# Editing an antibody against Shewanella DsrF

The antibody covered a mixed surface of the intracellular sulfur oxidation protein DsrF from Shewanella, where strands, loops and helices presented acidic side chains, lysines and exposed backbone groups. All complexes described here were models, and the binding outcomes were predicted from them rather than measured.

Target sequence: MKKICVIFRKSPIGNTSSREGLDFAMLSASFEQEVSIIFTDEAVLHLLPEQQPELVGSKDYLSTFKALSLYDIDTVLVCQNSAVQFGITSKDFNFEAELASEKHIQTLIQQSNEVVVY

Starting antibody Fv: VH: EVQLLESGGGLVQPGGSLRLSCAASGFTFSDYSMSWVRQAPGKGLEWVSSIYYKTGTAYYADSVKGRFTISRDNSKNTLYLQMNSLRAEDTAVYYCARIDIDDYVPGSGLDVWGQGTTVTVSS VL: QAVLTQPASLSASPGASASLTCTLRSGIDVDFVPIYWYQQKPGSPPQYLLRYYTDDDKQQGSGVPSRFSGSKDASANAGILLISGLQSEDEADYYCMISGNLRQVFGGGTKLTVL

A model of the two together, with the target as the first chain:
């Protein structure tokens, strides 16, 4: 079983890389890989409730993040420094995720067999 | 005063069912995730189930998965635990607890506990 | 292997200090999670004592005396509850807890006896 870390860095607004990353994570988990997800930088905006889905242009894939537990993806981390930067608290999270320190994230990355960034 | 009050415990035979209730007061119930934690006689604390306030997503300990269902009714400020297919090892005091989430610290604590309601599963 | 391991019992004299340990299993790094502590007296529900994440991010429960404090021993992969100036009323069961994704995991508890 490989340990795969999928890192999201880009905003959900105006790009498709988040859909590609989500598809890769779910596919990898479906083939019994141990998948961890990290939201950092502008990607922490994925955790906010959907306010104007028409402006995002891809609202269905954002809803799919809520189903991560159905794929047995139990490690979903949000960079603490990025959350502070964007003013997003754990009370704001639209789906289940945990804040993590930079040291925790670095350790998870170092322990992973594969790291993919989207 | 923040308060949680459990009810619905009692004596039941193996294979039976019970529905526990937890009445909440003194806080905005709909803003908080909640947990059920149990304690068998002379034993330690065991987490049973949690429910996330925003989505209603439910989490269960492996020992109760498929048999127990957590739910809530925000209009009544009440948390529920439906317990089916009860077994002798489910005998415990069942506590309702409020989950507290810090803004920027990982993890979630149980800051307010009820007095508990006793469930006895015995033939 | 249990996720959290606590000694079953500990005895200490009034006025002394008690150090209660909560050891995390291999694969969970104590530095990355807050450790929550609960006190339970006979016939009563548990009560929240404190949480320790780091020296900069810790929380004392409401009304909990400052003689209760938390820390971590990274080399032992353990959380520590320190009770100084022990009083007879401190005789109780003490549980540690960690959480993730709204799942809580408790230690087995330590019965503290104040002799």
């Amino acid at each position: 079983m490989k340990k795969i870390c999928v890192i999201f860095r880009k905003s959900p607004i105006g790009n498709t890389s988040s859909r590609e990353g989500l598809d890769f994570a779910m596919l990898s988990a479906s083939f019994e890989q141990e998948v961890s997800i990290i939201f950092t930088d502008e990607a922490v905006l994925h955790l906010l409730p959907e306010q104007q889905p028409e402006l995002v242009g891809s609202k269905d894939y954002l809803s799919t993040f809520k189903a991560l537990s159905l794929y047995d993806i139990d490690t979903v981390l949000v960079c603490q420094n990025s959350a502070v930067q964007f003013g997003i608290t754990s009370k704001d999270f639209n789906f289940e995720a945990e804040l993590a320190s930079e040291k925790h994230i670095q350790t998870l990355i170092q322990q992973s067999n594969e790291v993919v960034v989207y | 005063e923040v308060q949680l009050l459990e009810s619905g415990g009692g004596l039941v035979q193996p294979g039976g069912s019970l529905r526990l209730s937890c009445a909440a007061s003194g806080f905005t119930f709909s803003d908080y995730s909640m947990s059920w934690v149990r304690q068998a006689p002379g034993k330690g604390l065991e987490w049973v189930s949690s429910i996330y306030y925003k989505t209603g997503t439910a989490y269960y300990a492996d020992s109760v998965k498929g048999r127990f269902t957590i739910s809530r009714d925000n209009s009544k400020n009440t948390l529920y635990l439906q317990m089916n297919s009860l077994r002798a090892e489910d005998t415990a005091v069942y506590y309702c607890a409020r989950i507290d989430i810090d803004d920027y610290v990982p993890g979630s604590g149980l800051d307010v506990w009820g007095q508990g309601t006793t469930v006895t599963v015995s033939s | 292997q249990a996720v959290l391991t606590q000694p079953a019992s500990l005895s200490a004299s009034p006025g002394a200090s008690a150090s209660l340990t909560c050891t995390l299993r291999s694969g969970i790094d104590v530095d990355f999670v807050p450790i929550y502590w609960y006190q339970q007296k006979p016939g009563s529900p548990p009560q929240y004592l404190l949480r320790y994440y780091t020296d900069d991010d810790k929380q004392q429960g409401s009304g909990v005396p400052s003689r209760f404090s938390g820390s971590k021993d990274a080399s032992a992969n353990a959380g520590i509850l320190l009770i100084s100036g022990l009083q007879s009323e401190d005789e109780a069961d003490y549980y540690c807890m960690i959480s993730g994704n709204l799942r809580q995991v408790f230690g087995g508890g330590t019965k503290l006896t104040v002799l």

Numbering is sequential along each chain and follows no antibody scheme. Binder residues are marked VH or VL.

At the start, VH CDR-H2 lay along target residues K91 to E96, while CDR-H3 reached the region around target S90 as well as E98 and L99. In VL, CDR-L1 met the target helix carrying K103, H104 and T107, and CDR-L3 contacted target D74 and E98. Each mutant was made from, and compared with, the best design up to that point, called the working design.

## VH K to E at position 54

VH K54, in CDR-H2, hydrogen-bonded to the backbone of target K91 and D92 and rested against D92. With glutamate there, the mutant ranked far worse and was set aside. No reliable binding pose emerged. Glutamate cannot replace lysine as a donor to backbone carbonyls, and its charge may have been repelled by target D92.

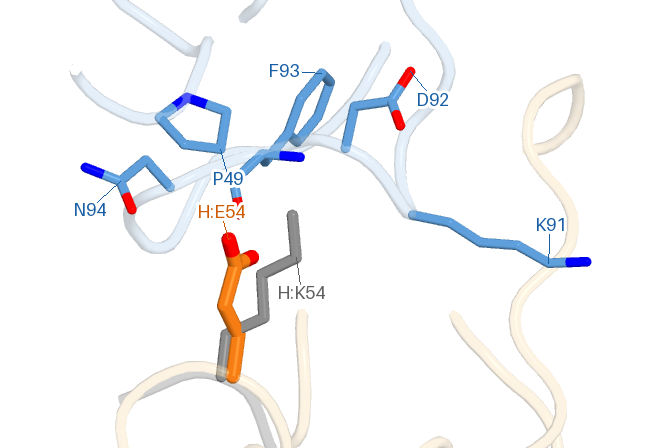
VH K to E at position 54 is overlaid on the earlier pose, with the old side chain gray, the new one orange and target P49, K91, D92, F93 and N94 blue. Dashes in these pictures mark polar contacts in a single prediction; a bond that most other predictions lack is treated as absent in the text.

## VH G to Y at position 107 and VL G to R at position 100

Two glycines near target E98 received large side chains. VH G107 had bonded to E98 through its backbone, while VL G100 only grazed it. The pair was predicted to be very damaging, and the antibody could not be placed with confidence. Crowding or lost backbone freedom was plausible, though neither edit could be blamed individually.

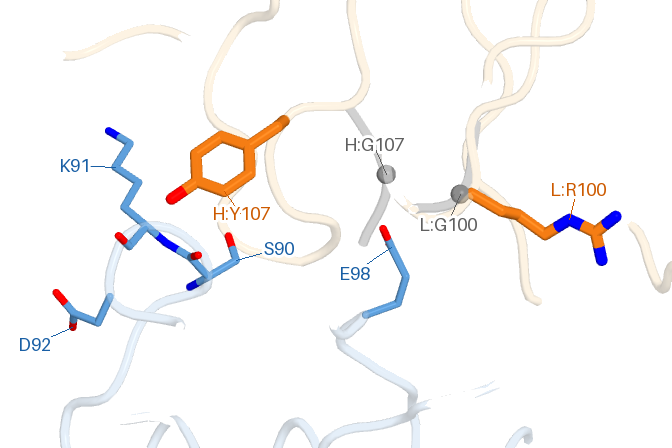
VH G to Y at position 107 and VL G to R at position 100 are overlaid on the earlier pose near target S90, K91, D92 and E98.

## VH I to P at position 101

Proline replaced VH I101, a CDR-H3 residue that leaned on target S90. This mutant was far inferior by the score and gave no dependable pose. Proline restricts the backbone and lacks an amide hydrogen, so it may have distorted the loop.

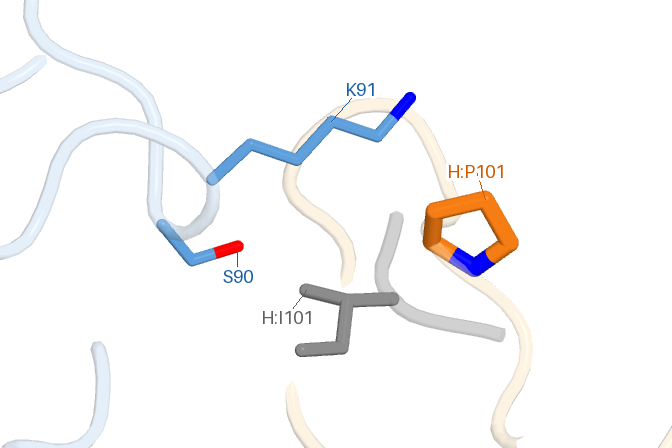
VH I to P at position 101 is overlaid on the earlier pose beside target S90 and K91.

## VL Y to R at position 53

VL Y53, in CDR-L2, made only glancing contact with target Q80 and S101. Arginine in its place ranked far worse, leaving the binding arrangement uncertain. The tyrosine's sparse contacts did not explain so large an effect.

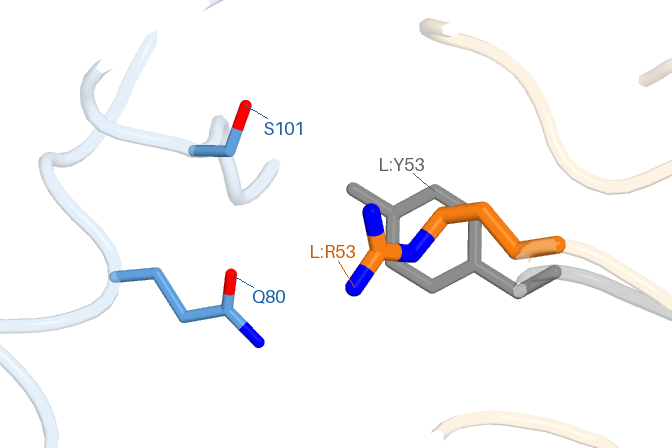
VL Y to R at position 53 is overlaid on the earlier pose beside target Q80 and S101.

## VH T to K at position 55

VH T55, in CDR-H2, hydrogen-bonded to target E96. Changing it to lysine was predicted to be severely damaging, and no trustworthy pose resulted. Although lysine complements glutamate in charge, its long side chain may not have fitted where a short hydroxyl-bearing one did.

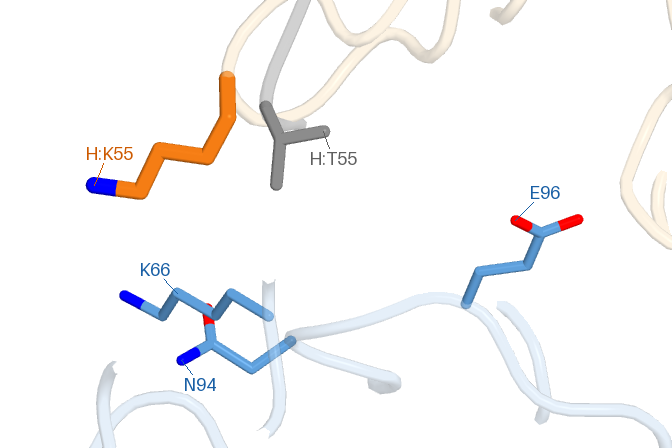
VH K replaces T at position 55 near target K66, N94 and E96.

## VL F to Y at position 32

VL F32, in CDR-L1, lay against target K103, H104 and T107, and the edit added a hydroxyl to its ring. The mutant ranked far worse, so the starting sequence remained the working design. The hydroxyl may have lacked a suitable partner, but without a reliable pose the cause stayed unclear.

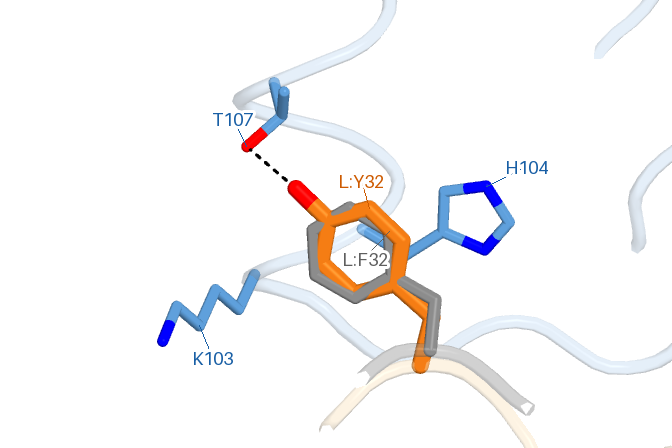
VL F to Y at position 32 is shown with target K103, H104 and T107.

## VL G to H at position 100

Histidine replaced VL G100, the CDR-L3 glycine that skimmed target E98. The modelled interface improved, and this mutant became the working design. The histidine hydrogen-bonded to the backbone of target D74, and the backbone of VH D103 gained a bond to target S90. These added polar contacts probably helped in this setting.

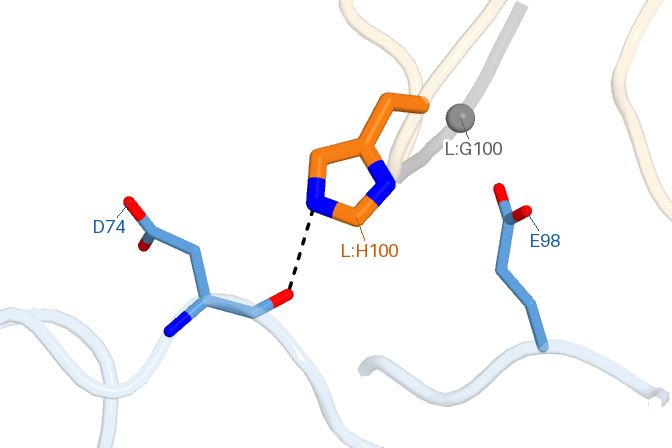
VL G to H at position 100 is shown with target D74 and E98.

## VL H to K at position 100

VL H100, with its bond to the target D74 backbone, was next changed to lysine. The edit was predicted to be tolerated, with about the same ranking, and histidine stayed. Lysine lay against D74 without that bond, so a positive charge near the acid may have compensated.

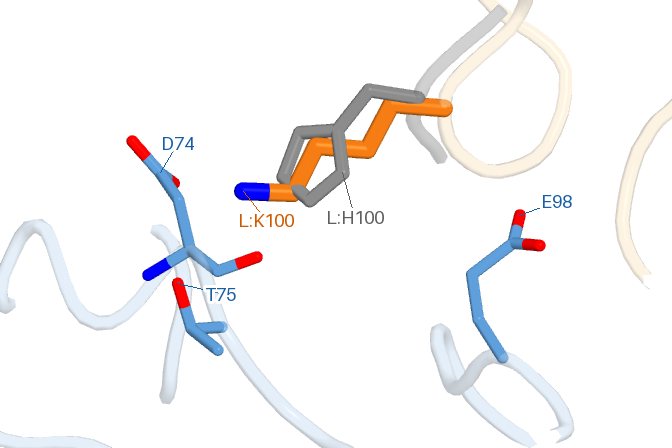
VL H to K at position 100 appears beside target D74, T75 and E98.

## VH Y to Q at position 52 and Y to V at position 53

In the working design, VH Y52 bonded to the backbone of target F93 and touched F95, while VH Y53 bonded to the backbone of target K91. Replacing them with glutamine and valine left the ranking essentially level, and neither edit was kept.

The glutamine rested on target E96, the valine found no consistent contact, and the pose shifted. VH K65 gained a salt bridge to target D72, while VH T55 and Y104 settled against target E96 and S90, respectively. VH K54 lost its bond to the target D92 backbone, and VH I101 and D103 lost packing. Gains and losses apparently balanced.

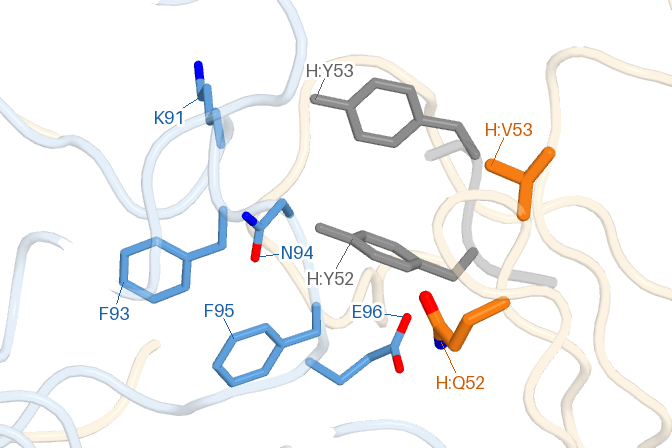
VH Y to Q at position 52 and Y to V at position 53 appear with target K91 and F93 through E96.

## VH Y to N at position 52 and VL N to P at position 101

This mutant put asparagine in place of VH Y52, beside target F93 and F95, and proline in place of VL N101. The latter had bonded to the target D74 backbone and, through its own backbone, to target E98. By the score the result was far inferior, with no secure pose. Proline's inability to donate hydrogen bonds made it a suspect, but its effect was not isolated.

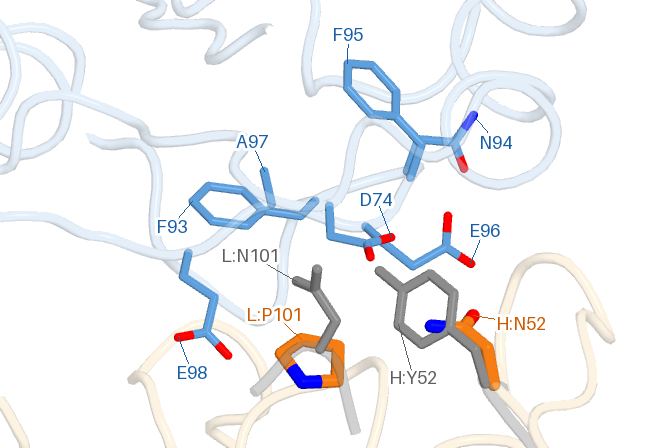
VH Y to N at position 52 and VL N to P at position 101 are overlaid on the earlier pose with target D74 and F93 through E98.

## VH V to S at position 105 and VL F to D at position 32

Serine replaced VH V105, which lightly brushed target S90 and L99, and aspartate replaced VL F32 against target K103, H104 and T107. The pair ranked better, and both edits entered the working design.

VL D32 formed a salt bridge with target K103, touched H104 and hydrogen-bonded to T107, while VH S105 stayed marginal, near target Q80 and L99. VL D29 took over a K103 salt bridge from VL D31, and the VL G27 backbone bonded to target Q111. VH P106 gained packing, while VH I101 and Y104 lost some. Aspartate seemed well matched to this polar helix, although the serine may also have contributed.

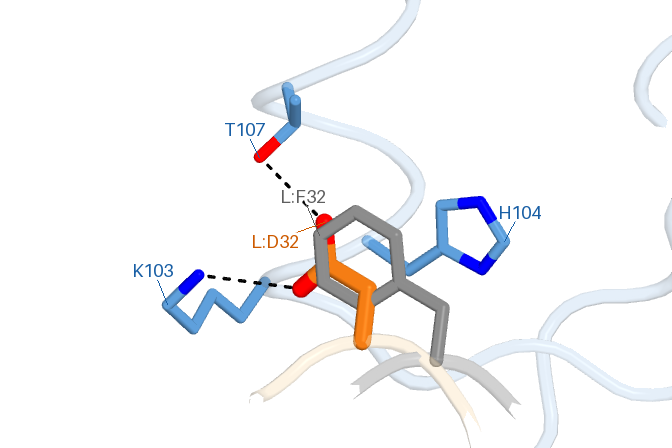
VL F to D at position 32 is shown with target K103, H104 and T107.

## VH Y to L at position 104 and VL S to P at position 99

VH Y104 lay on target T89 and bonded through its backbone to target Q80, whereas VL S99 scarcely reached target E98. Leucine and proline together were predicted to be highly damaging and were dropped. The complex could not be modelled confidently. Losing the aromatic ring, stiffening CDR-L3 or both could have been responsible.

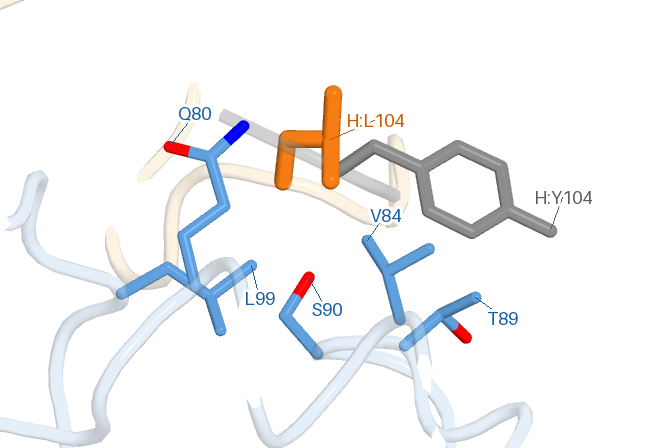
VH Y to L at position 104 appears among target Q80, V84, T89, S90 and L99.

## VL H to G at position 100

By now VL H100 touched and hydrogen-bonded to target T75. Returning it to glycine gave a mutant that ranked far better and became the working design.

Glycine again only grazed target E98, and VH K54 lost its bond to the target D92 backbone, so the contacts did not explain the gain. Histidine may have become a source of strain after the edits at VH 105 and VL 32. An edit's value can depend on the surrounding sequence, which makes earlier choices worth retesting.

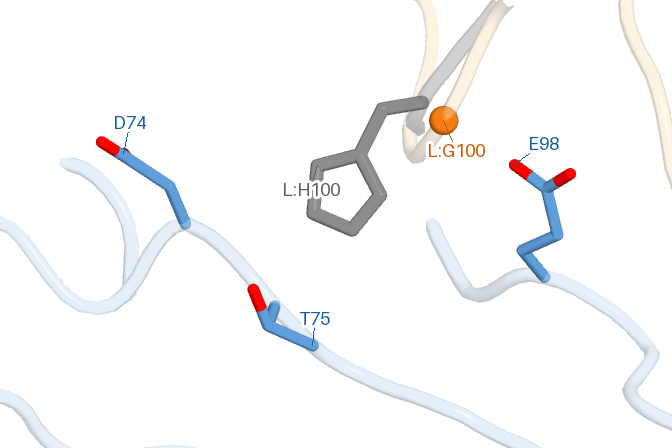
VL H to G at position 100 is shown with target D74, T75 and E98.

## VL D to W at position 32

Tryptophan replaced VL D32, which engaged target K103, H104 and T107. The modelled interface deteriorated, and aspartate was retained. The ring covered H104 and T107 without the salt bridge or hydrogen bond. VL G27 lost its bond to target Q111 and VL D31 its packing on K103, although VH P106 gained contact with target L99. This suggested that polar pairing suited the helix better than aromatic bulk.

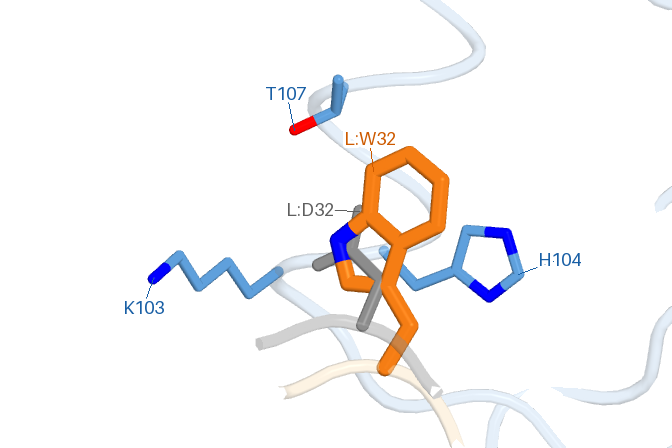
VL D to W at position 32 appears beside target K103, H104 and T107.

## VH D to E at position 103

VH D103 rested against target T89 and K91 and shared a backbone-to-backbone hydrogen bond with target S90. Lengthening it to glutamate made little difference by the score, so aspartate stayed. Glutamate kept those contacts and added a salt bridge to K91 and further bonding to S90. The cost of ordering and desolvating a longer charged side chain may have offset them.

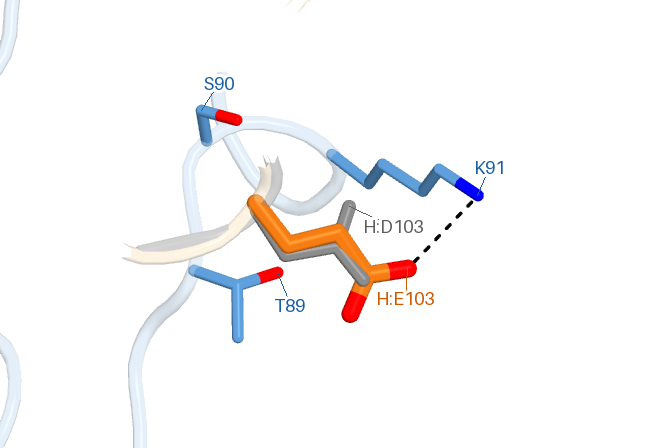
VH D to E at position 103 is shown with target T89, S90 and K91.

## VL L to Q at position 102

VL L102, in CDR-L3, sat against target E96. The glutamine mutant ranked far worse and was discarded. Glutamine hardly reached target D74 or E96, VL N101 lost its bond to E96, and VL R103 lost its salt bridge to D74. New contacts from VH Y104, VH P106 and VL Y53 did not compensate. Leucine's nonpolar packing probably held its polar neighbours in position.

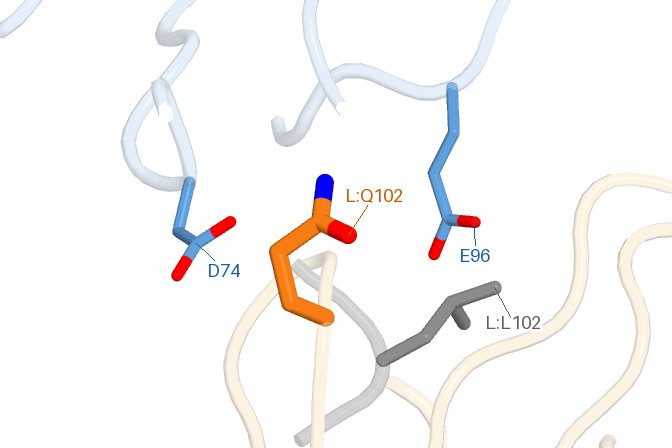
VL L to Q at position 102 appears with target D74 and E96.

## VH Y to E at position 104 and VL S to K at position 99

Glutamate replaced VH Y104, which contacted target Q80 and T89, and lysine replaced VL S99 at the fringe of target E98. The mutant was far inferior by the score, yielded no convincing pose and was not carried forward. Either new charge may have been poorly accommodated. Because these positions only ever changed together, their separate roles remained unknown.

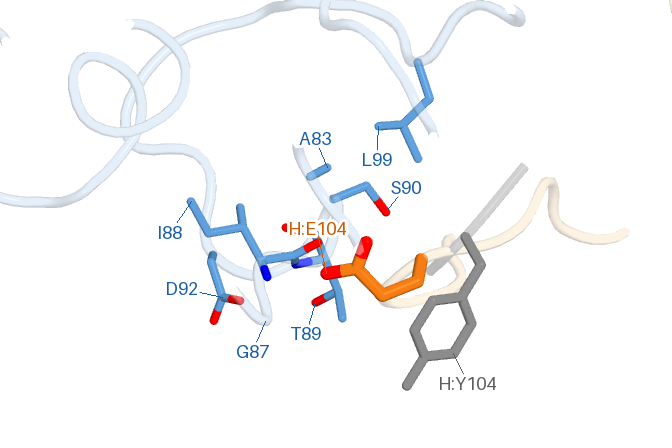
VH Y to E at position 104 is overlaid on the earlier pose near target A83, G87 through S90, D92 and L99.

## The resulting design

The best design overall was the mutant that restored VL G100. It ranked far better than the start, had a confidently predicted interface, and differed only by VH V to S at position 105 and VL F to D at position 32.

Final sequence: VH: EVQLLESGGGLVQPGGSLRLSCAASGFTFSDYSMSWVRQAPGKGLEWVSSIYYKTGTAYYADSVKGRFTISRDNSKNTLYLQMNSLRAEDTAVYYCARIDIDDYSPGSGLDVWGQGTTVTVSS VL: QAVLTQPASLSASPGASASLTCTLRSGIDVDDVPIYWYQQKPGSPPQYLLRYYTDDDKQQGSGVPSRFSGSKDASANAGILLISGLQSEDEADYYCMISGNLRQVFGGGTKLTVL

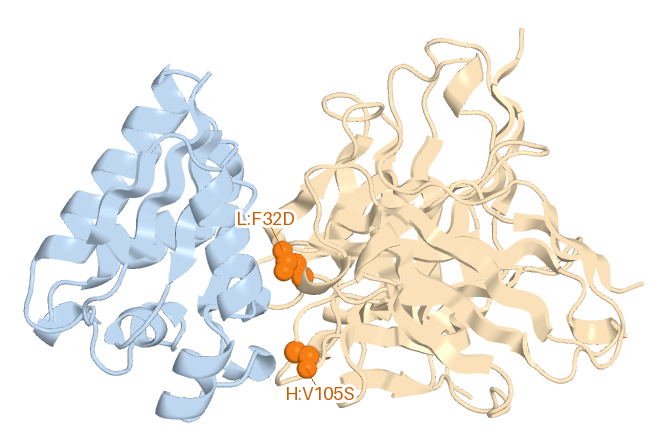
The whole final complex shows the target in pale blue and the binder in pale orange, with side chains that differ from the start as orange spheres.

## What this target wants from a binder

At the target helix bearing K103, H104 and T107, the predictions favored short acidic side chains, supplied by VL D29 and D32. Around target D74, E96 and E98, they favored the hydrogen bonds of VL N101, nonpolar packing from VL L102 and the positive charge of VL R103. Glycine was preferred to histidine at VL 100 once VL D32 and VH S105 were present.

In VH, the favored interface used aromatic Y52 and basic K54 to bond to the target backbone at F93, with K54 also reaching target K91. VH Y59 bonded to target E96, and VH K65 paired with target D72. Backbone groups of VH D102, D103, Y104 and G107 held target S90, Q80 and E98, and either acid served at VH 103.

The predictions argued against glutamate at VH 54, lysine at VH 55, proline at VH 101, arginine at VL 53, tyrosine or tryptophan at VL 32, and glutamine at VL 102. Paired edits also cautioned, less conclusively, against prolines in CDR-L3 and against replacing VH Y104 or G107.